The target is the energy transducer TonB from Comamonadaceae.

Target sequence: MVAAPSAAETPQDYKQDAARHLYAAYAPLVRKGKLEPLLYGVAIVETELDVDGKVLGVQILRPPAAPEVGPWIVRMIQAASPLPAPARMGPGRFTEIWLVERAGTFQLDTLSEGQN

Starting minibinder sequence: SIRRVLRELLEEILRFLERQGEPPSDAKSPSRSVVERYHAALAAGRDDVKEFTEADLRQMLDNALAIVAHRYGRAGRRVQRRLERRFRRRARQ

The two are predicted to dock like this:
């Protein structure tokens, strides 16, 4: 089912809609509560979208220490395409911090509940 | 010790966050929460706990600085560079 278009008018508000979409798509992998103290991977990721929310590209701007985590994030974002259409902002790019635990669970910085 | 150096650097990160005018820590702000958790764990005497290796502690610092550098732009990147240089210098002592 295609996500409803985002009503966001700013990149900060759009990140909220994108993060919620990813949480819905990967609910079993989303860490509930606070993250572990030593994260397996912290990656800063840029995603490029067309006007319909189709993922045109994913770039790891800051790679995580564990080398498999970056490619995993890229596949996750690509498989969740399309993201909510950025109907009011139009096509563009946004960044997000992915906070990944050793078990393969994660939180996104935009919606994170913090660390222990 | 490496743990003492990390404690000092985490205190500097918290001081930076205070200067940015951020509210007290809440569960929805992982960059500040990460720094506060690292600082609290070290202050609670984790120097005598062997669950974290030296490499683990270096990774904790690197992650915290990367988050700060990303969220706070030029100011955050300046803090990251300054504290990374200080960590390298102090870790050799």
């Amino acid at each position: 089912m295609v996500a409803a278009p985002s009503a966001a008018e700013t990149p900060q508000d759009y990140k909220q809609d994108a993060a919620r979409h990813l949480y819905a798509a990967y609910a079993p992998l989303v860490r509930k509560g606070k993250l572990e103290p030593l994260l397996y991977g912290v990656a800063i990721v840029e995603t490029e979208l067309d006007v319909d929310g189709k993922v045109l590209g994913v770039q790891i701007l800051r790679p995580p220490a564990a080398p498999e985590v970056g490619p995993w994030i890229v596949r996750m974002i690509q498989a969740a395409s399309p993201l909510p259409a950025p109907a009011r902002m139009g096509p563009g790019r946004f960044t997000e911090i992915w906070l990944v635990e050793r078990a393969g669970t994660f939180q996104l910085d935009t919606l994170s509940e913090g660390q222990n | 010790s490496i743990r003492r150096v990390l404690r000092e650097l985490l205190e500097e990160i918290l001081r930076f966050l205070e200067r940015q005018g951020e509210p007290p820590s809440d569960a929805k702000s992982p960059s500040r929460s990460v720094v506060e958790r690292y600082h609290a764990a070290l202050a609670a005497g984790r120097d005598d706990v062997k669950e974290f290796t030296e490499a683990d502690l270096r990774q904790m610092l690197d992650n915290a600085l990367a988050i700060v550098a990303h969220r706070y732009g030029r100011a955050g990147r300046r803090v990251q560079r300054r504290l990374e240089r200080r960590f390298r210098r102090r870790a050799r002592q």

All structures and binding effects described here are predicted by computation, not measured.

Problem: Binder S33 hydrogen-bonds to the backbone of target Q115, and binder Q59 rests against target L38. What does S33R/Q59Y do?

Solution: Predicted affinity falls far below that of the start. No reliable binding pose emerges, and neither swap can be blamed alone.

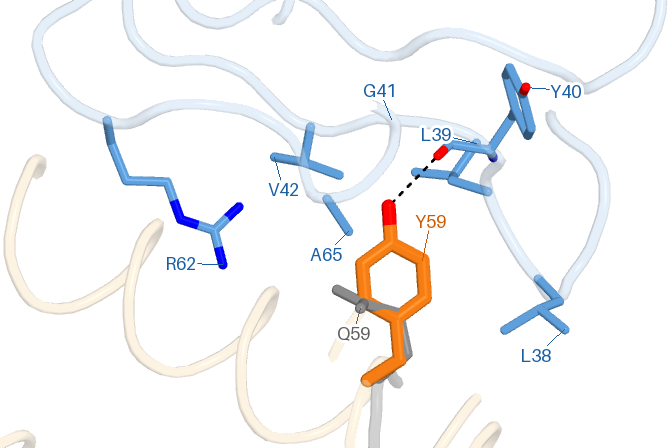
Q59Y near target L38, L39 and A65, with the old side chain gray, the new one orange and target residues blue. These views use one predicted model apiece and draw its polar contacts as dashes; the text counts only contacts that most of the models share.

Problem: On the binder's third helix, M60 touches target P37 and L38, and A66 touches target R62. How does M60I/A66I fare?

Solution: The modelled interaction gets weaker, and the binder's placement becomes uncertain. Isoleucine branches close to the backbone and may fit this helix poorly.

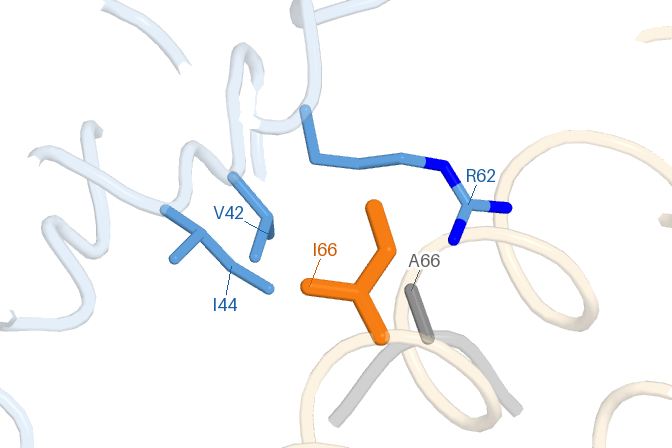
A66I beside target V42, I44 and R62.

Problem: Binder Y38 makes no lasting target contact, while R71 forms a salt bridge with target D109. What follows from Y38L/R71I?

Solution: Computed binding goes down sharply, leaving no dependable pose. Isoleucine cannot form the salt bridge, which may be part of the cost.

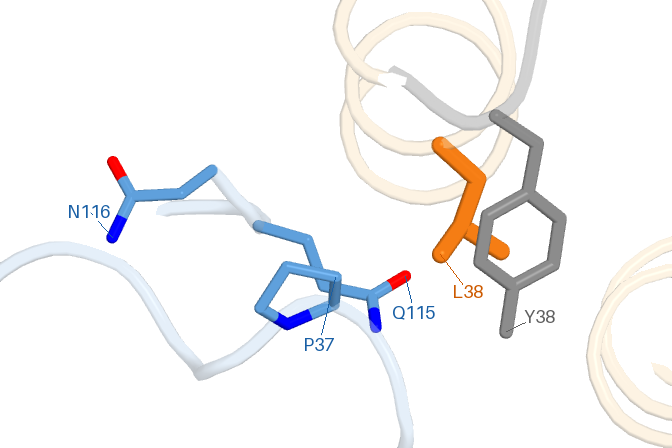
Y38L, overlaid on the earlier pose, with target P37, Q115 and N116.

Problem: Binder D26 has no regular target partner, and S33 hydrogen-bonds to the backbone of target Q115. What happens with D26Y/S33Y?

Solution: The modelled interface improves, making this the running best. Y33 lies against target K34 and Q115, while Y26 finds no steady partner. The broad ring at 33 may outweigh the loss of some contacts from binder P30, V34 and R37, though its effect is not isolated.

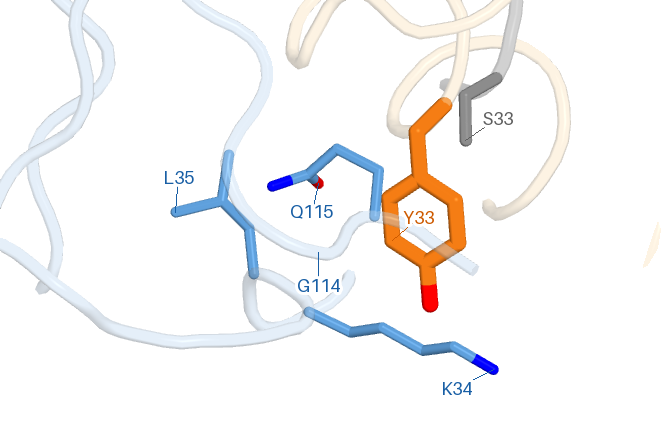
S33Y beside target K34 and Q115.

Problem: Binder R15 lacks steady target contact; N63 touches target V42 and hydrogen-bonds to target R62. What does R15E/N63D change?

Solution: Predicted affinity holds about level, so the swaps are dropped. D63 still touches target V42 and now forms a salt bridge with R62. The cost of drawing a charge out of water may offset that attraction.

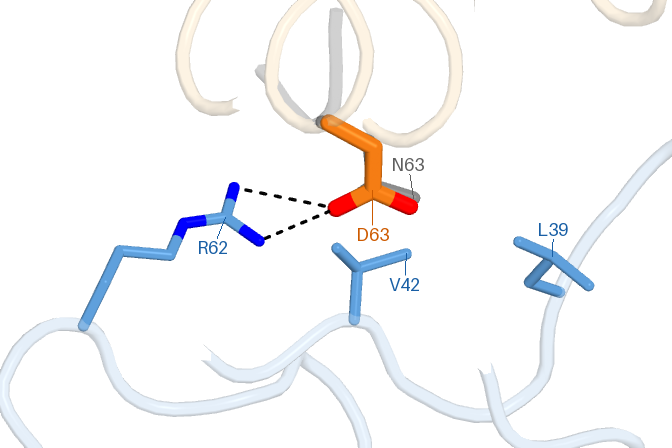
N63D with target V42 and R62.

Problem: Binder H39 has no steady partner, D56 touches target L38, and H70 lies against target I44, T95 and I97, hydrogen-bonding to T95. How does H39R/D56E/H70F compare?

Solution: This variant is expected to be a weaker binder than the running best. E56 and F70 keep the same neighbours, but the hydrogen bond disappears and the pose moves. Any of the swaps could be responsible.

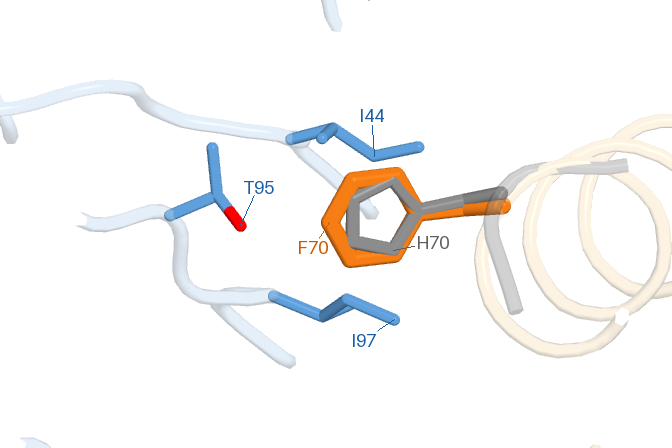
H70F against target I44, T95 and I97.

Problem: Binder V34 contacts target L35 and L39, F52 grazes target P37 and L38, and I67 meets target V42. What about V34I/F52V/I67W?

Solution: The modelled interface deteriorates badly, with no trustworthy pose. Tryptophan may be too bulky beside target V42, although the other swaps could also contribute.

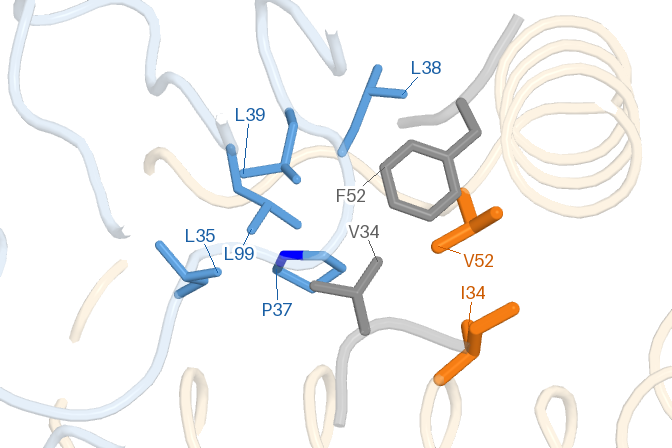
V34I/F52V, overlaid on the earlier pose, with target L35, P37, L38 and L39.

Problem: Binder S31 hydrogen-bonds to target D109 through backbone and side chain, and Y33 touches target K34 and Q115. What does S31T/Y33E do?

Solution: Computed binding goes down. E33 forms a salt bridge with target K34 and a hydrogen bond to the Q115 backbone, but T31 loses hold of the target. The new bonds apparently cannot replace the ring and the links to target D109.

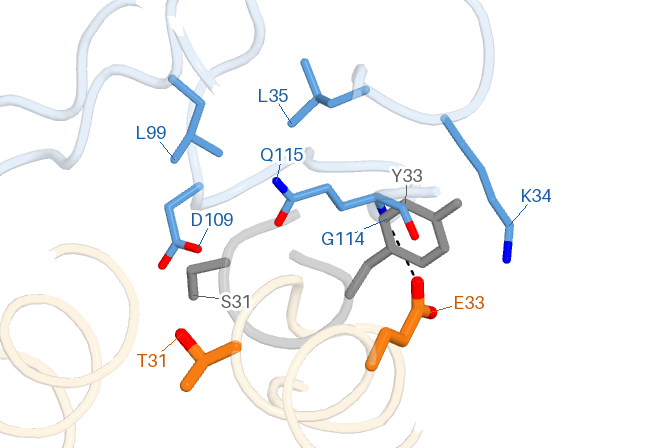
S31T/Y33E with target K34, D109 and Q115.

Problem: In the running best, K28 touches target S112 and Q59 touches target A65. How does K28R/Q59F fare?

Solution: Predicted affinity falls steeply, and the complex has no clear arrangement. As with Q59Y, an aromatic ring may crowd this spot, though neither swap is tested alone.

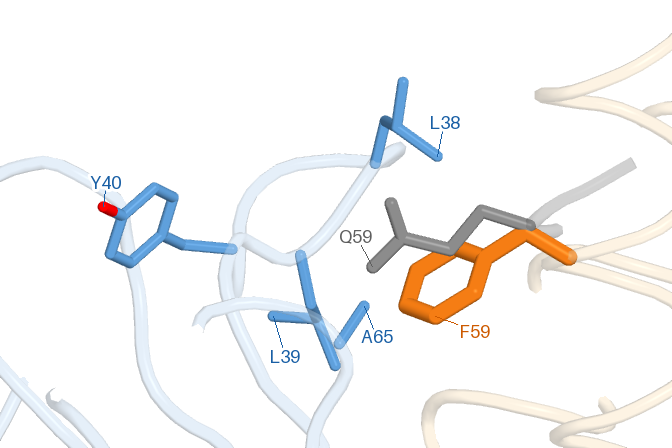
Q59F near target L38, L39 and A65.

Problem: Binder R37 leans on target P37, and A66 on target R62. What comes of R37K/A66M?

Solution: The modelled interaction gets much weaker, without a settled pose. Taken with the A66I variant, this suggests limited room at position 66.

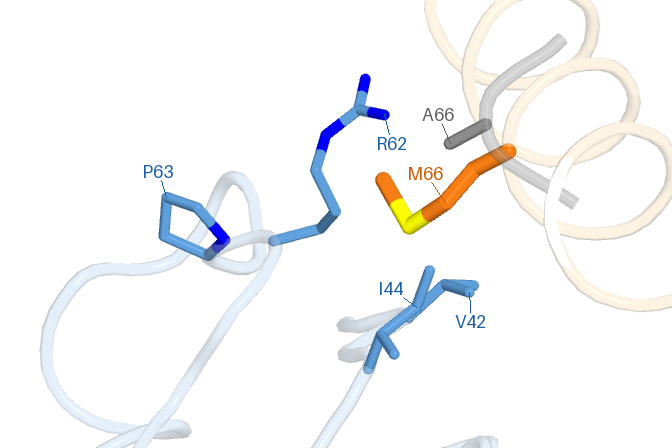
A66M beside target V42, I44 and R62.

Problem: Binder P30 touches target Q107, D109 and Q115; H70 sits on target I44, T95 and I97 and hydrogen-bonds to T95. What does P30L/H70Y bring?

Solution: Computed binding is about unchanged, and the running best stays. L30 touches target P37 and Q115, while Y70 keeps the old packing and hydrogen-bonds to target K15 and T95. The binder shifts, bringing its Y26 against target L35, L39 and the P37 backbone. These contacts do not explain the lack of gain.

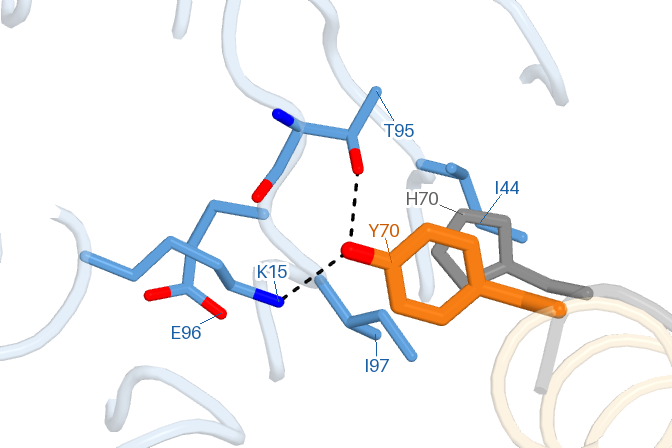
H70Y with target K15, I44, T95 and I97.

Problem: Binder R37 contacts target P37, and D56 contacts target L38. What is the effect of R37L/D56Y?

Solution: The variant is expected to be a far weaker binder. L37 touches target E36 and P37, but Y56 has no steady partner, and binder H70 loses its hydrogen bond to target T95. Both losses may contribute.

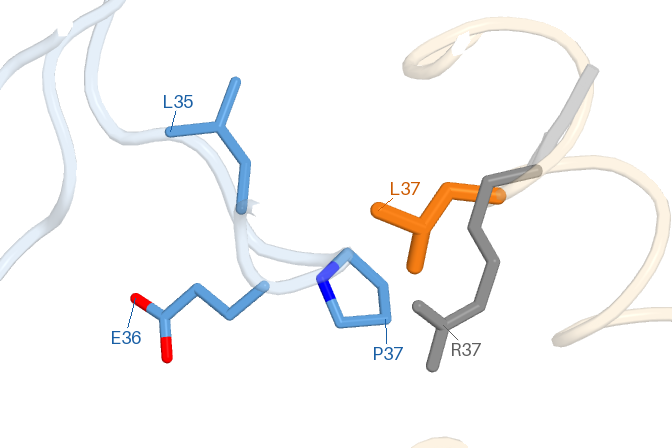
R37L beside target L35, E36 and P37.

Problem: Binder P30 meets target Q107, D109 and Q115, while N63 touches target V42 and hydrogen-bonds to target R62. How does P30A/N63D fare?

Solution: Predicted affinity rises, and this becomes the running best. A30 only brushes target P37 and Q115, and D63 forms a salt bridge with target R62. In a shifted pose, binder Y26 settles against target L35 and P37 and hydrogen-bonds to the P37 backbone. Both variants replacing P30 recruit Y26, so removing proline may permit this seating. Since the earlier P30L and N63D variants are neutral, the gain may depend on the combination.

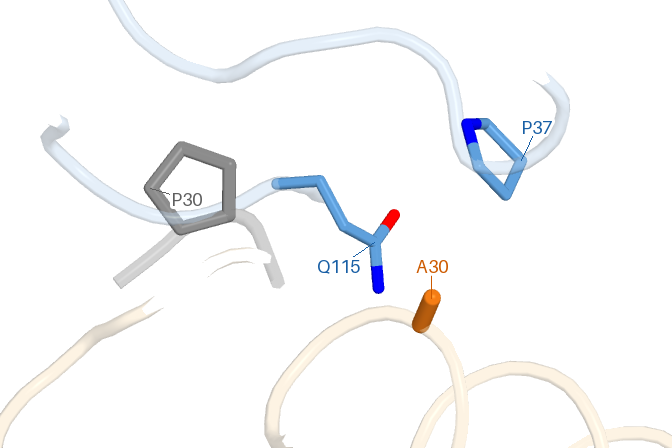
P30A near target P37 and Q115, with the old binder overlaid on the new pose.

Problem: Binder L42 and R46 lack steady target contacts; H70 rests on target I44, T95 and I97 and hydrogen-bonds to T95. What does L42R/R46D/H70F do?

Solution: The modelled interaction gets stronger, and all three swaps join the running best. F70 keeps the packing without the hydrogen bond, R42 and D46 have no steady target partners, and binder P24 gains contact with target Q115. Phenylalanine plausibly suits the two isoleucines, but H70F also appears in an earlier losing variant, so the changed pose or accompanying swaps probably matter.

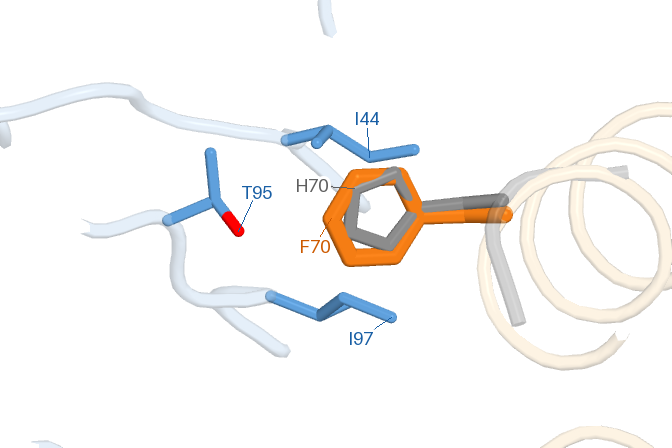
H70F among target I44, T95 and I97.

Problem: Binder M60 lies against target P37 and L38, and the backbone of D62 hydrogen-bonds to target R62. What follows from M60L/D62I?

Solution: The modelled interface deteriorates greatly. L60 merely skims target P37 and I62 skims target R62, while binder F52 and Q59 lose contact with target P37 and L38, respectively. Methionine's flexible reach may suit this loop better than a branched side chain.

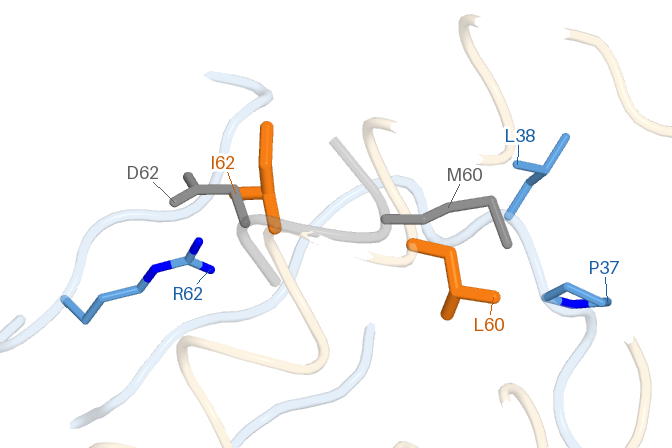
M60L/D62I with target P37, L38 and R62.

Problem: Binder Y26 contacts target L35, P37, L39 and L99, the D62 backbone bonds to target R62, and F70 covers target I44, T95 and I97. How does Y26E/D62L/F70Y compare?

Solution: Computed binding goes down a long way. The pose moves and E26 has no lasting contact, whereas L62 keeps the backbone bond and Y70 hydrogen-bonds to target T95. Losing the ring at 26 from a hydrophobic patch seems the likeliest cause.

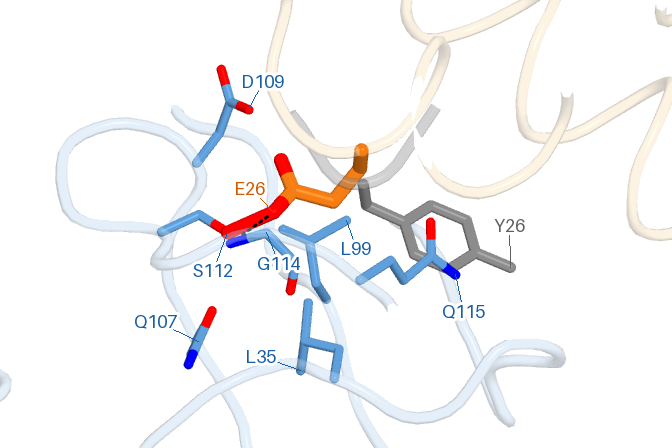
Y26E with target L35, L99 and Q115.

Problem: Binder M60 touches target P37 and L38, D63 touches target V42 and pairs with target R62, and A66 meets that same arginine. What about M60L/D63F/A66W?

Solution: Predicted affinity falls heavily, and no convincing pose remains. The swaps remove the charge that pairs with target R62 and probably crowd it with two large rings.

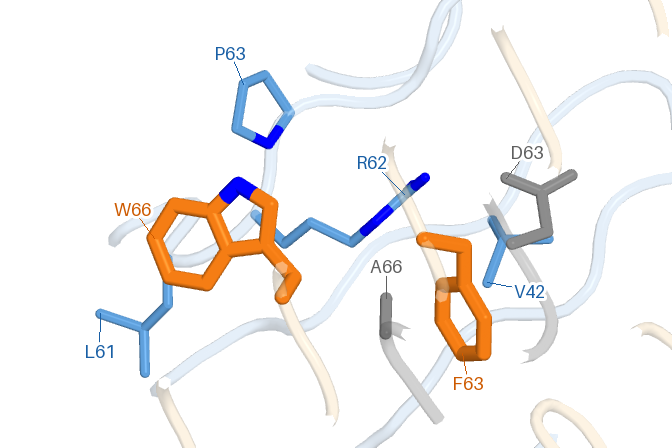
D63F/A66W near target V42 and R62.

The best design overall carries D26Y/P30A/S33Y/L42R/R46D/N63D/H70F and is expected to be a far stronger binder than the start, with a confidently modelled interface.

Final sequence: SIRRVLRELLEEILRFLERQGEPPSYAKSASRYVVERYHAARAAGDDDVKEFTEADLRQMLDDALAIVAFRYGRAGRRVQRRLERRFRRRARQ

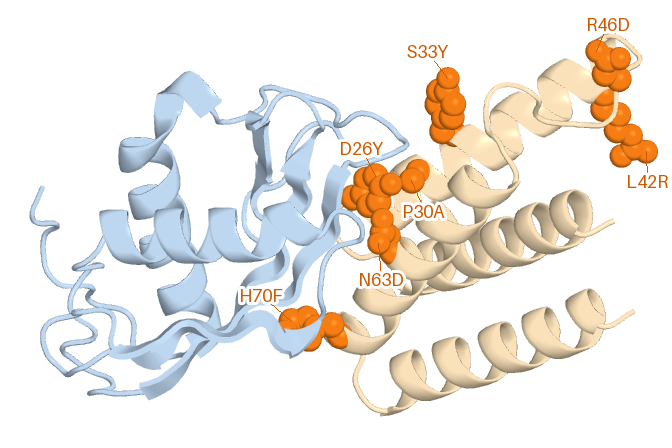
The final complex, with the target pale blue, the binder pale orange and side chains that differ from the start as orange spheres.

The predictions favor a binder that covers both the target's L35 to L39 loop and its nearby strands. On the binder's second helix, they favor tyrosine at 26, whose ring lies against target L35, P37, L39 and L99 and which hydrogen-bonds to the P37 backbone, together with alanine at 30 and tyrosine at 33.

On the third helix, they favor flexible M60 against target P37 and L38, and hydrophobic I67 and F70 over target V42, I44, T95 and I97. Polar contacts flank this packing: binder Q59 bonds to the backbone of target L39, acidic D63 pairs with target R62, and basic R71 with target D109.

Predicted affinity falls in variants with rings at binder 59, 63 or 67, larger residues at 66, branched ones at 60, hydrophobic ones at 62 or 71, or glutamate in place of either added tyrosine. These are the changes to avoid, with the caution that each is tested only alongside other swaps.